Designing a nanobody against a putative ArsR family regulator

The target is a putative ArsR family transcriptional regulator from bacteria: MPPQPSEPDAADLDLPRVLRALADPVRLDIVRYAHAHPGAPCSTILADVPKSTASHHWRVLREAGLLHQEPAGRQKLNHLRKAEVDTAYPGLLDAVLAGRE

The starting nanobody, numbered sequentially along its chain: QVQLVESGGGLVQAGGSLRLSCAASGFTSSSYDVAWFRRAPGKEREFVAAIRWRGGSTYYADSVKGRFTISRDHAKNTVSLQMNSLRPEDTAVYYCAATLYQYHSVRNPEVYDYWGQGTRVTVSA

Modelled complex:
Amino acid sequence: MPPQPSEPDAADLDLPRVLRALADPVRLDIVRYAHAHPGAPCSTILADVPKSTASHHWRVLREAGLLHQEPAGRQKLNHLRKAEVDTAYPGLLDAVLAGRE
Amino acid sequence: QVQLVESGGGLVQAGGSLRLSCAASGFTSSSYDVAWFRRAPGKEREFVAAIRWRGGSTYYADSVKGRFTISRDHAKNTVSLQMNSLRPEDTAVYYCAATLYQYHSVRNPEVYDYWGQGTRVTVSA
């Protein structure tokens, strides 16, 4: 399994990859939470989910270009990359965020 | 707009019982988790009990297990906290809280976006 440590540049966003990342109920919760709570630490999000499962979800969102993780000591702070995604795919994230019911 | 209103607080002697109620309005669906938190004088807010929408699972702080029961009435859109065998250390303001997030810790107050005003419970020795 190749390492995927980077967050893609806005110019390299890939719509199928973004859509696959959003096609999961846990990741939809993460996206909605990160939008409502910019800079929320990983310890707040998915706190009761096993670490290996949580790491998978973080990686999928990060590598799809939906999430930026800022290091803050032993924590990472989460930022939804909404402006970049909106530029590439106008209206996509607005539809996702509006449908949280 | 979403509102949560607590009721049922009051003064009770140790060993007694109280039933708290949380009435929810303004949600467009019933798919929300509810928790009770409490704040005793001079202490930080602490988790008491929660009930998940999905599956109806219930969660309790160790200090209240076996004495408190959380339940949900979908028809009335209310959540209740039955508090038995009350002790003076249960004295606190009790807050109802709700969240639409379903995969986060029920014990973490930061995941709850909606909060009631609180109802005071006083347990005399």

All structures and binding outcomes here are computed predictions, and none comes from a laboratory measurement.

1. What does T28L do in the binder's CDR1? The starting design has no reliable placement on the target, so T28 has no assignable partner. Prediction: the substitution is tolerated, ranking about the same, and the start remains the working design. A greasier side chain here leaves the placement just as uncertain.

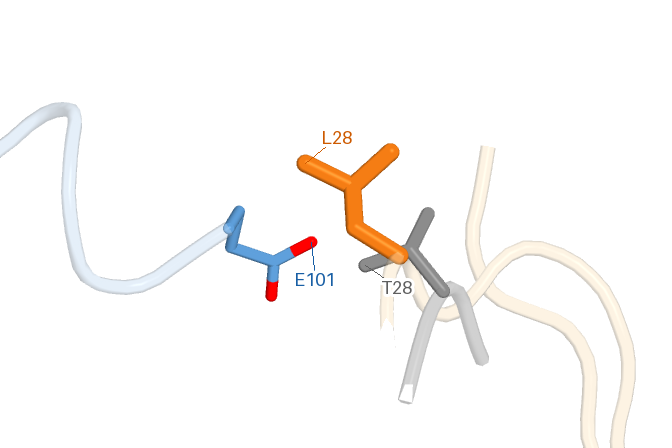
T28L is shown near target E101, with the old side chain gray, the new one orange and the target residue blue. In every panel, a dashed line is a polar contact in that particular model; the text goes by what most predictions agree on, which may be fewer bonds.

2. How does H104E, which puts an acid in CDR3, compare? The contacts of binder H104 are likewise undefined. Prediction: this candidate ranks lower. It still lacks a dependable pose, so contacts cannot explain the drop.

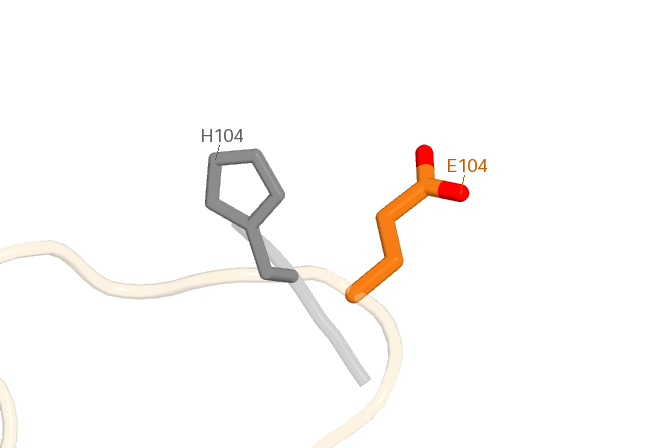
H104E is shown with the old binder laid onto the new pose and no target residue near enough to draw.

3. What about Y101R+Q102N+V106N, at three CDR3 positions with no established partners? Prediction: the candidate underperforms in silico. Its placement stays unresolved. It trades an aromatic ring and a small hydrophobic group for polar side chains, but no single substitution can be blamed.

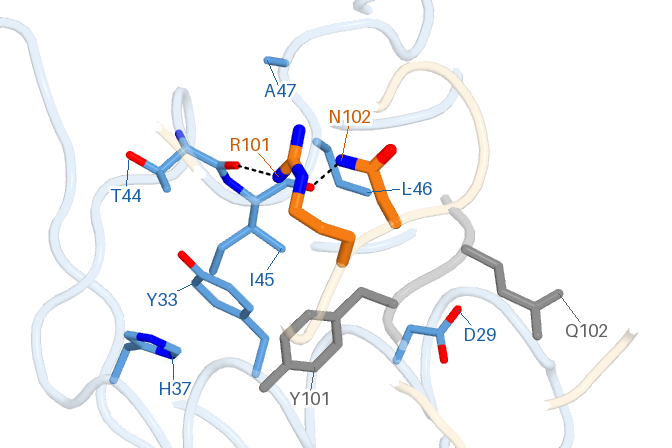
Y101R and Q102N appear with target D29, Y33, H37 and T44 through A47.

4. How does L100Y+Y103K+H104I fare, given that none of the outgoing residues has a known contact? Prediction: it is inferior by the score. Redistributing aromatic, charged and aliphatic groups along CDR3 yields no trustworthy interface to interpret.

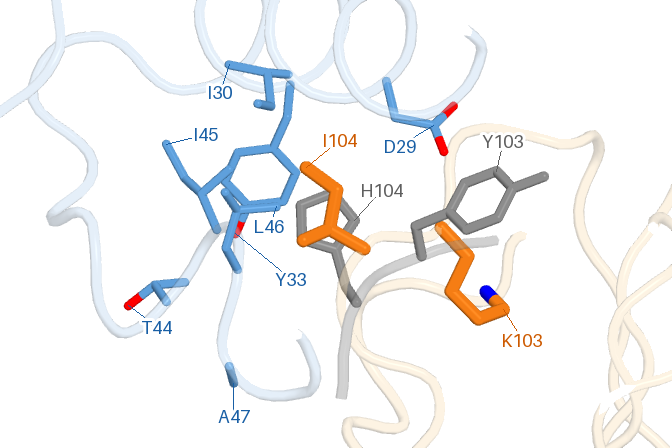
H104I and Y103K appear with target D29, I30, Y33 and T44 through A47.

5. What follows from L100Q+Y101L+Y103W, again in the unplaced CDR3 loop? Prediction: the combination is expected to be a weaker binder, and the start is kept. Even with a larger ring at binder position 103, the nanobody finds no definite site.

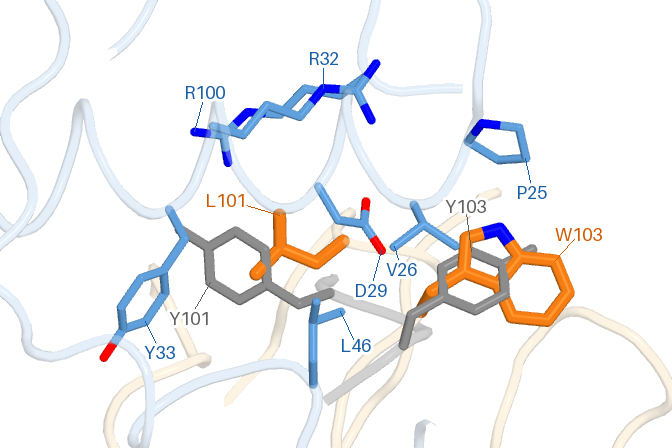
Y103W and Y101L are drawn among target residues including P25, V26, D29 and Y33.

6. What happens with Y103T alone, replacing a CDR3 tyrosine whose partners are undefined? Prediction: the candidate ranks higher and becomes the working design. The nanobody now has an interpretable pose, although its T103 makes no consistent target contact. The benefit is probably indirect, perhaps because a smaller residue lets this version of the loop settle.

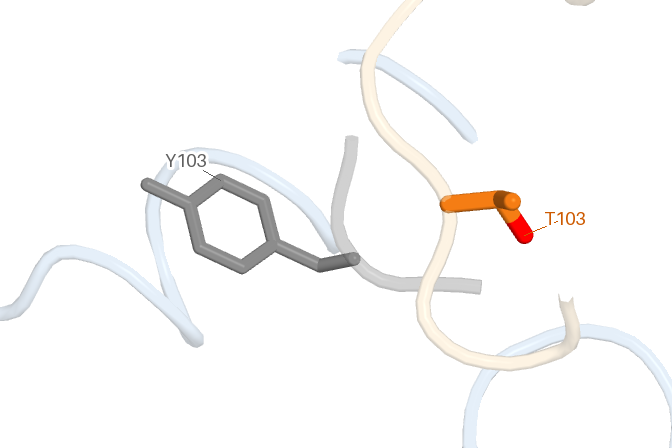
Y103T is shown with the old binder superposed on the new pose and no target residue within drawing distance.

7. What does H104V do? Binder H104 rests against target V26, D29, L46 and V49, hydrogen-bonds to D29, and pairs its backbone with those of A47 and D48. Prediction: the substitution is severely damaging. The pose becomes unreliable. Valine cannot supply histidine's side-chain hydrogen bond, which this particular loop arrangement may depend on.

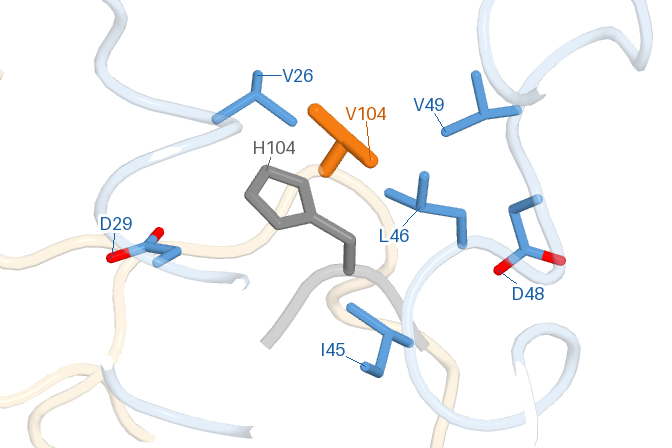
H104V is drawn with target V26, D29, I45, L46, D48 and V49.

8. How does the CDR3 charge reversal R107E compare, when binder R107 only grazes target D48? Prediction: it ranks far lower. No clear placement survives. A glutamate near D48 could be repelled, which suggests that charge can matter even where direct contact is slight.

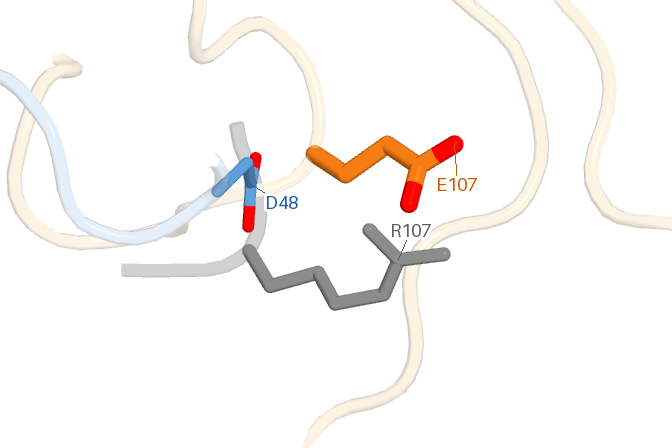
R107E is shown beside target D48.

9. What comes of W53S+Q102L+H104V? Binder W53, in CDR2, has no persistent partner, while Q102 and H104 both hydrogen-bond to target D29, with H104 also making the packing and backbone contacts described above. Prediction: the candidate underperforms in silico. Its position on the target is uncertain. Removing both polar partners of D29 is a plausible cause, though the effect of W53S cannot be separated.

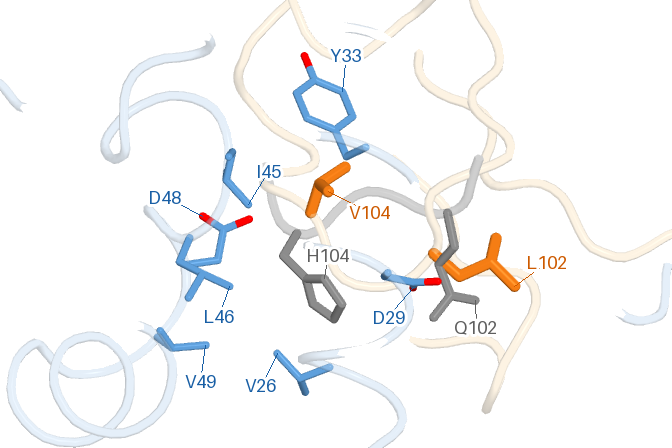
H104V and Q102L appear with target residues including V26, D29, Y33 and L46.

10. What about R54G+S105D+N108D? Binder R54, in CDR2, brushes target R100 and E101. In CDR3, S105 hydrogen-bonds to the backbone of target T44 and A47 and uses its own backbone to reach D48, while N108 lightly contacts T44. Prediction: this is expected to be a much weaker binder. The pose is no longer dependable. Losing a positive charge and adding two acids near target D48 may be unfavorable in combination, but the individual effects are unknown.

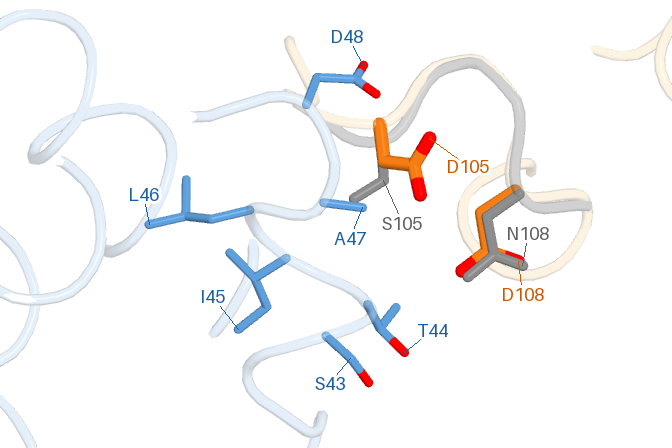
S105D and N108D are shown by target S43 through D48, with the variant laid onto the earlier design's pose.

11. How does T103Y+H104V+D113E fare? Binder T103 has no regular partner, H104 holds target D29 and the surrounding hydrophobic patch, and D113 hydrogen-bonds to target H37. Prediction: the candidate is superior by the score and becomes the working design. The pose shifts. The restored Y103 lies against target P25, V26 and D29 and bonds to D29 through its backbone, V104 meets target D29 and I45, and E113 forms a salt bridge with target R100. Binder R52 gains a salt bridge to target D48, and Y101 settles against target D29 and Y33. Meanwhile, the side-chain bonds from binder Q102 to D29 and from S105 to T44 and A47 disappear. H104V was damaging alone, so its acceptability seems to depend on its companions, perhaps because tyrosine takes over part of the surface histidine covered.

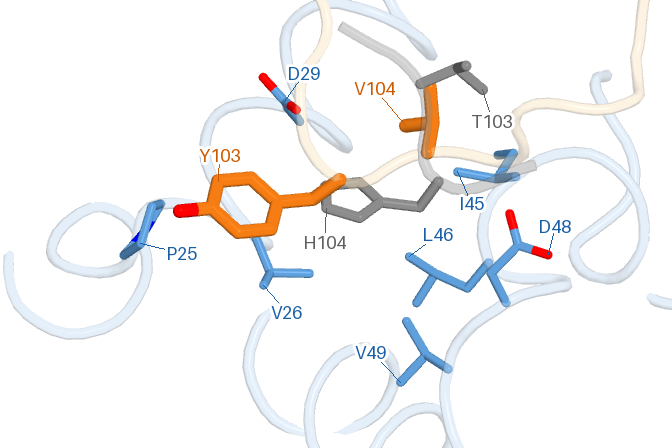
H104V and T103Y are drawn with target residues including P25, V26, D29 and I45.

12. What follows from Y101D+Y103H+E110D? Binder Y101 lies against target D29, R32, Y33 and R100, Y103 covers target P25, V26 and D29, and E110 skims target Y33 and H37. Prediction: the candidate ranks far lower. It has no convincing placement. Losing both tyrosines probably strips away packing on the target helix, and an aspartate at 101 may also be repelled by target D29.

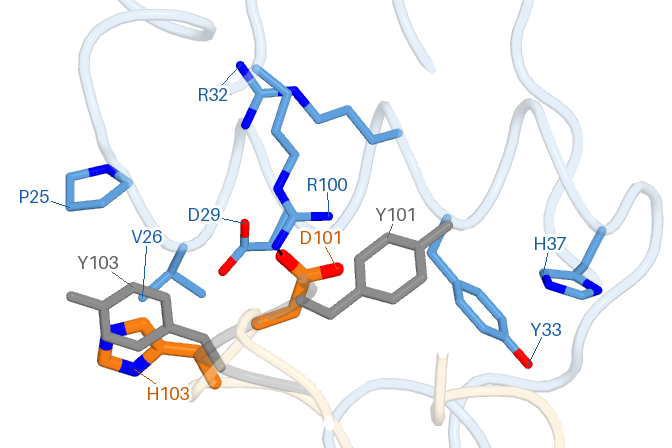
Y103H and Y101D appear with target P25, V26, D29, R32, Y33, H37 and R100.

13. What does Q102E+S105Y+V106R do? These binder residues use their backbones to hydrogen-bond with target D29, I45 and D48, respectively. Prediction: the combination is strongly damaging. E102 and Y105 keep their backbone bonds, Y105 adds packing against target A47 and D48, and R106 forms a salt bridge with D48. However, binder R52 loses its own bridge to D48. That loss, or placing an acid beside target D29, may outweigh the added contacts.

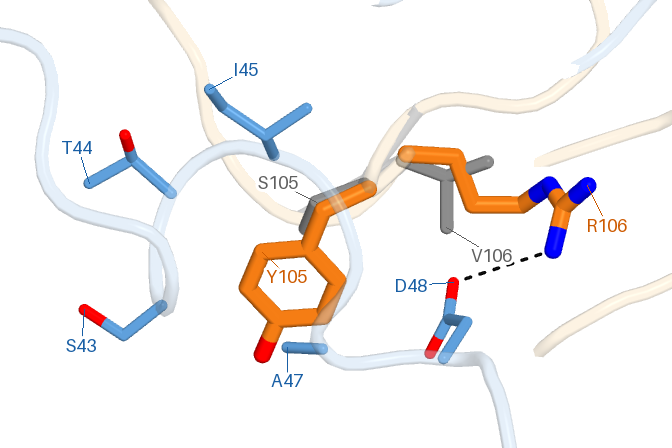
S105Y and V106R are shown with target S43, T44, I45, A47 and D48.

14. How does L100E+Y101F+S105D compare? Binder L100 just reaches target R100, Y101 contacts target D29, R32, Y33 and R100, and S105 pairs backbones with target I45. Prediction: it outperforms the working design in silico and replaces it. E100 makes a backbone hydrogen bond to target R100, and F101 keeps the tyrosine's partners except D29. D105 now rests on target T44 and pairs with its backbone. Binder Y59 gains a hydrogen bond to target D48, while V106 loses its backbone bond there. Y103 exchanges its P25 contact and D29 bond for packing on target L46 and backbone pairing with A47. An acid near target R100 and the rearranged backbone bonds could both help, but no substitution is tested alone.

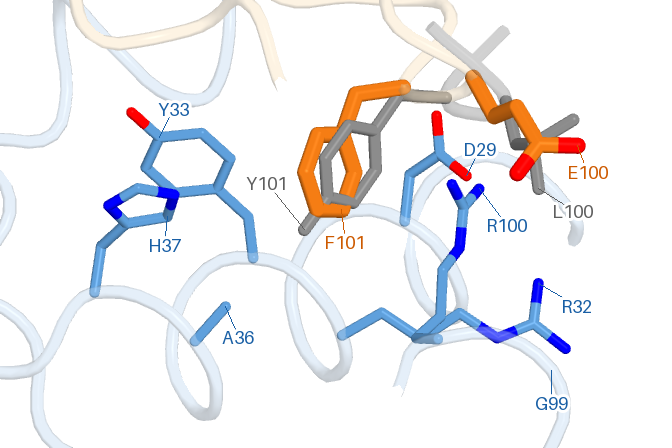
Y101F and L100E are drawn with target residues including D29, R32, Y33 and R100.

15. What comes of F101L+D105Y+N108F? Binder F101 sits against target R32, Y33 and R100, while D105 and N108 both hydrogen-bond with target T44, the former backbone to backbone. Prediction: the candidate is far inferior by the score. A reliable pose is lost. Two bulky rings may crowd the polar site around T44, and leucine may be a poor substitute for the flat ring at binder position 101.

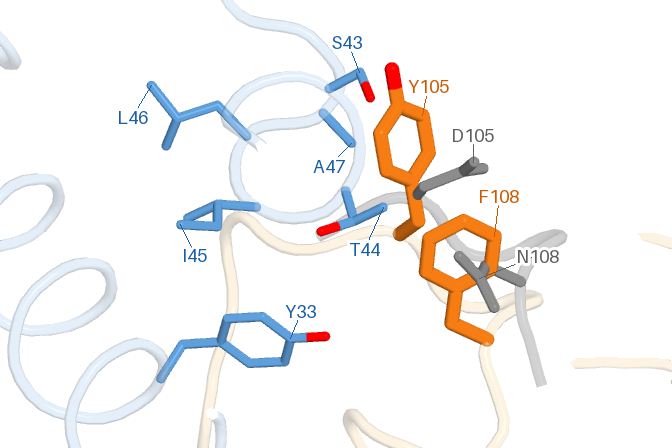
D105Y and N108F appear with target Y33 and S43 through A47.

16. What happens with D33N in CDR1, where binder D33 has no lasting target contact? Prediction: the substitution is advantageous and is carried forward. N33 has no consistent partner either, but binder Y103 regains its backbone hydrogen bond to target D29. Removing a negative charge may help indirectly, by adjusting CDR3 or easing the approach to the target's acids.

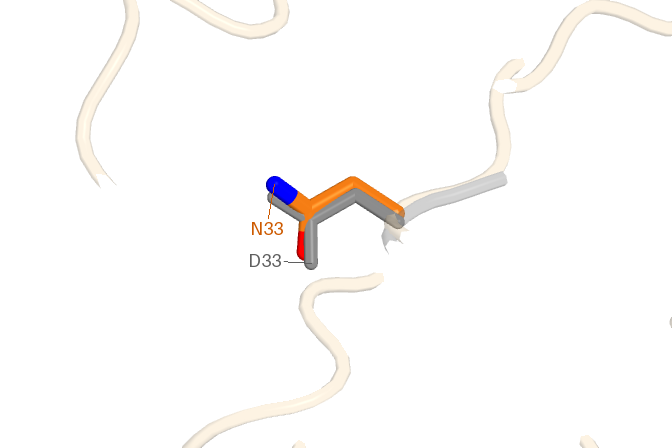
D33N is shown with no target residue close enough to draw.

The best design overall is candidate 16, which ranks far higher than the start and has a confidently predicted interface. With position 103 back to tyrosine, its net substitutions are D33N+L100E+Y101F+H104V+S105D+D113E.

Its sequence is: QVQLVESGGGLVQAGGSLRLSCAASGFTSSSYNVAWFRRAPGKEREFVAAIRWRGGSTYYADSVKGRFTISRDHAKNTVSLQMNSLRPEDTAVYYCAATEFQYVDVRNPEVYEYWGQGTRVTVSA

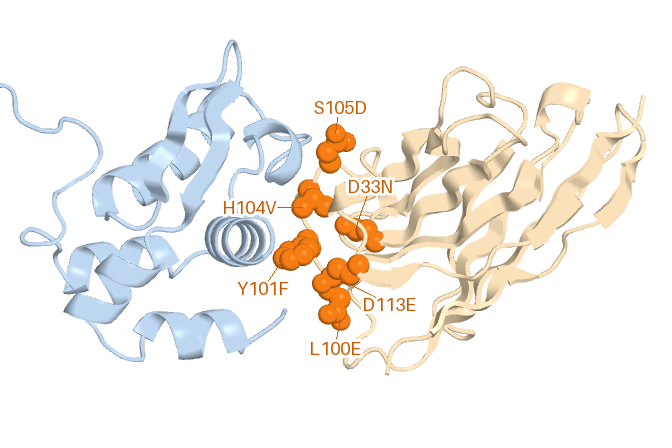
The whole final complex is shown with the target pale blue, the binder pale orange and the side chains that differ from the start as orange spheres.

The predictions favor a binder whose CDR3 lays aromatic and hydrophobic side chains against the target's helices. Binder F101 covers target R32 and Y33, Y103 covers target V26 and D29, and the compact V104 and V111 meet target Y33, with V104 also reaching I45. The loop's backbone contributes too: binder Q102 and Y103 bond to target D29, while Y103 and D105 pair with the backbones of target A47 and T44.

Around this core, the predictions favor complementary charges and hydrogen bonds. Glutamates at binder positions 100 and 113 both form salt bridges with target R100 in the final model. In CDR2, a basic R52 and the hydrogen-bonding Y59 hold target D48, and in CDR3 the small amide of N108 suits target T44. Neutral asparagine is preferred to aspartate at binder position 33.

The computed results argue against an acid at binder position 107, and against combinations that replace the rings at 101 and 103 with smaller polar residues, put bulky aromatics at 105 and 108, or cost R52 its bridge to target D48. Most of this evidence comes from grouped substitutions, and context matters: H104V and S105D each appear in lower-ranked candidates as well as in the best design, so the predictions favor them together with their final neighbors.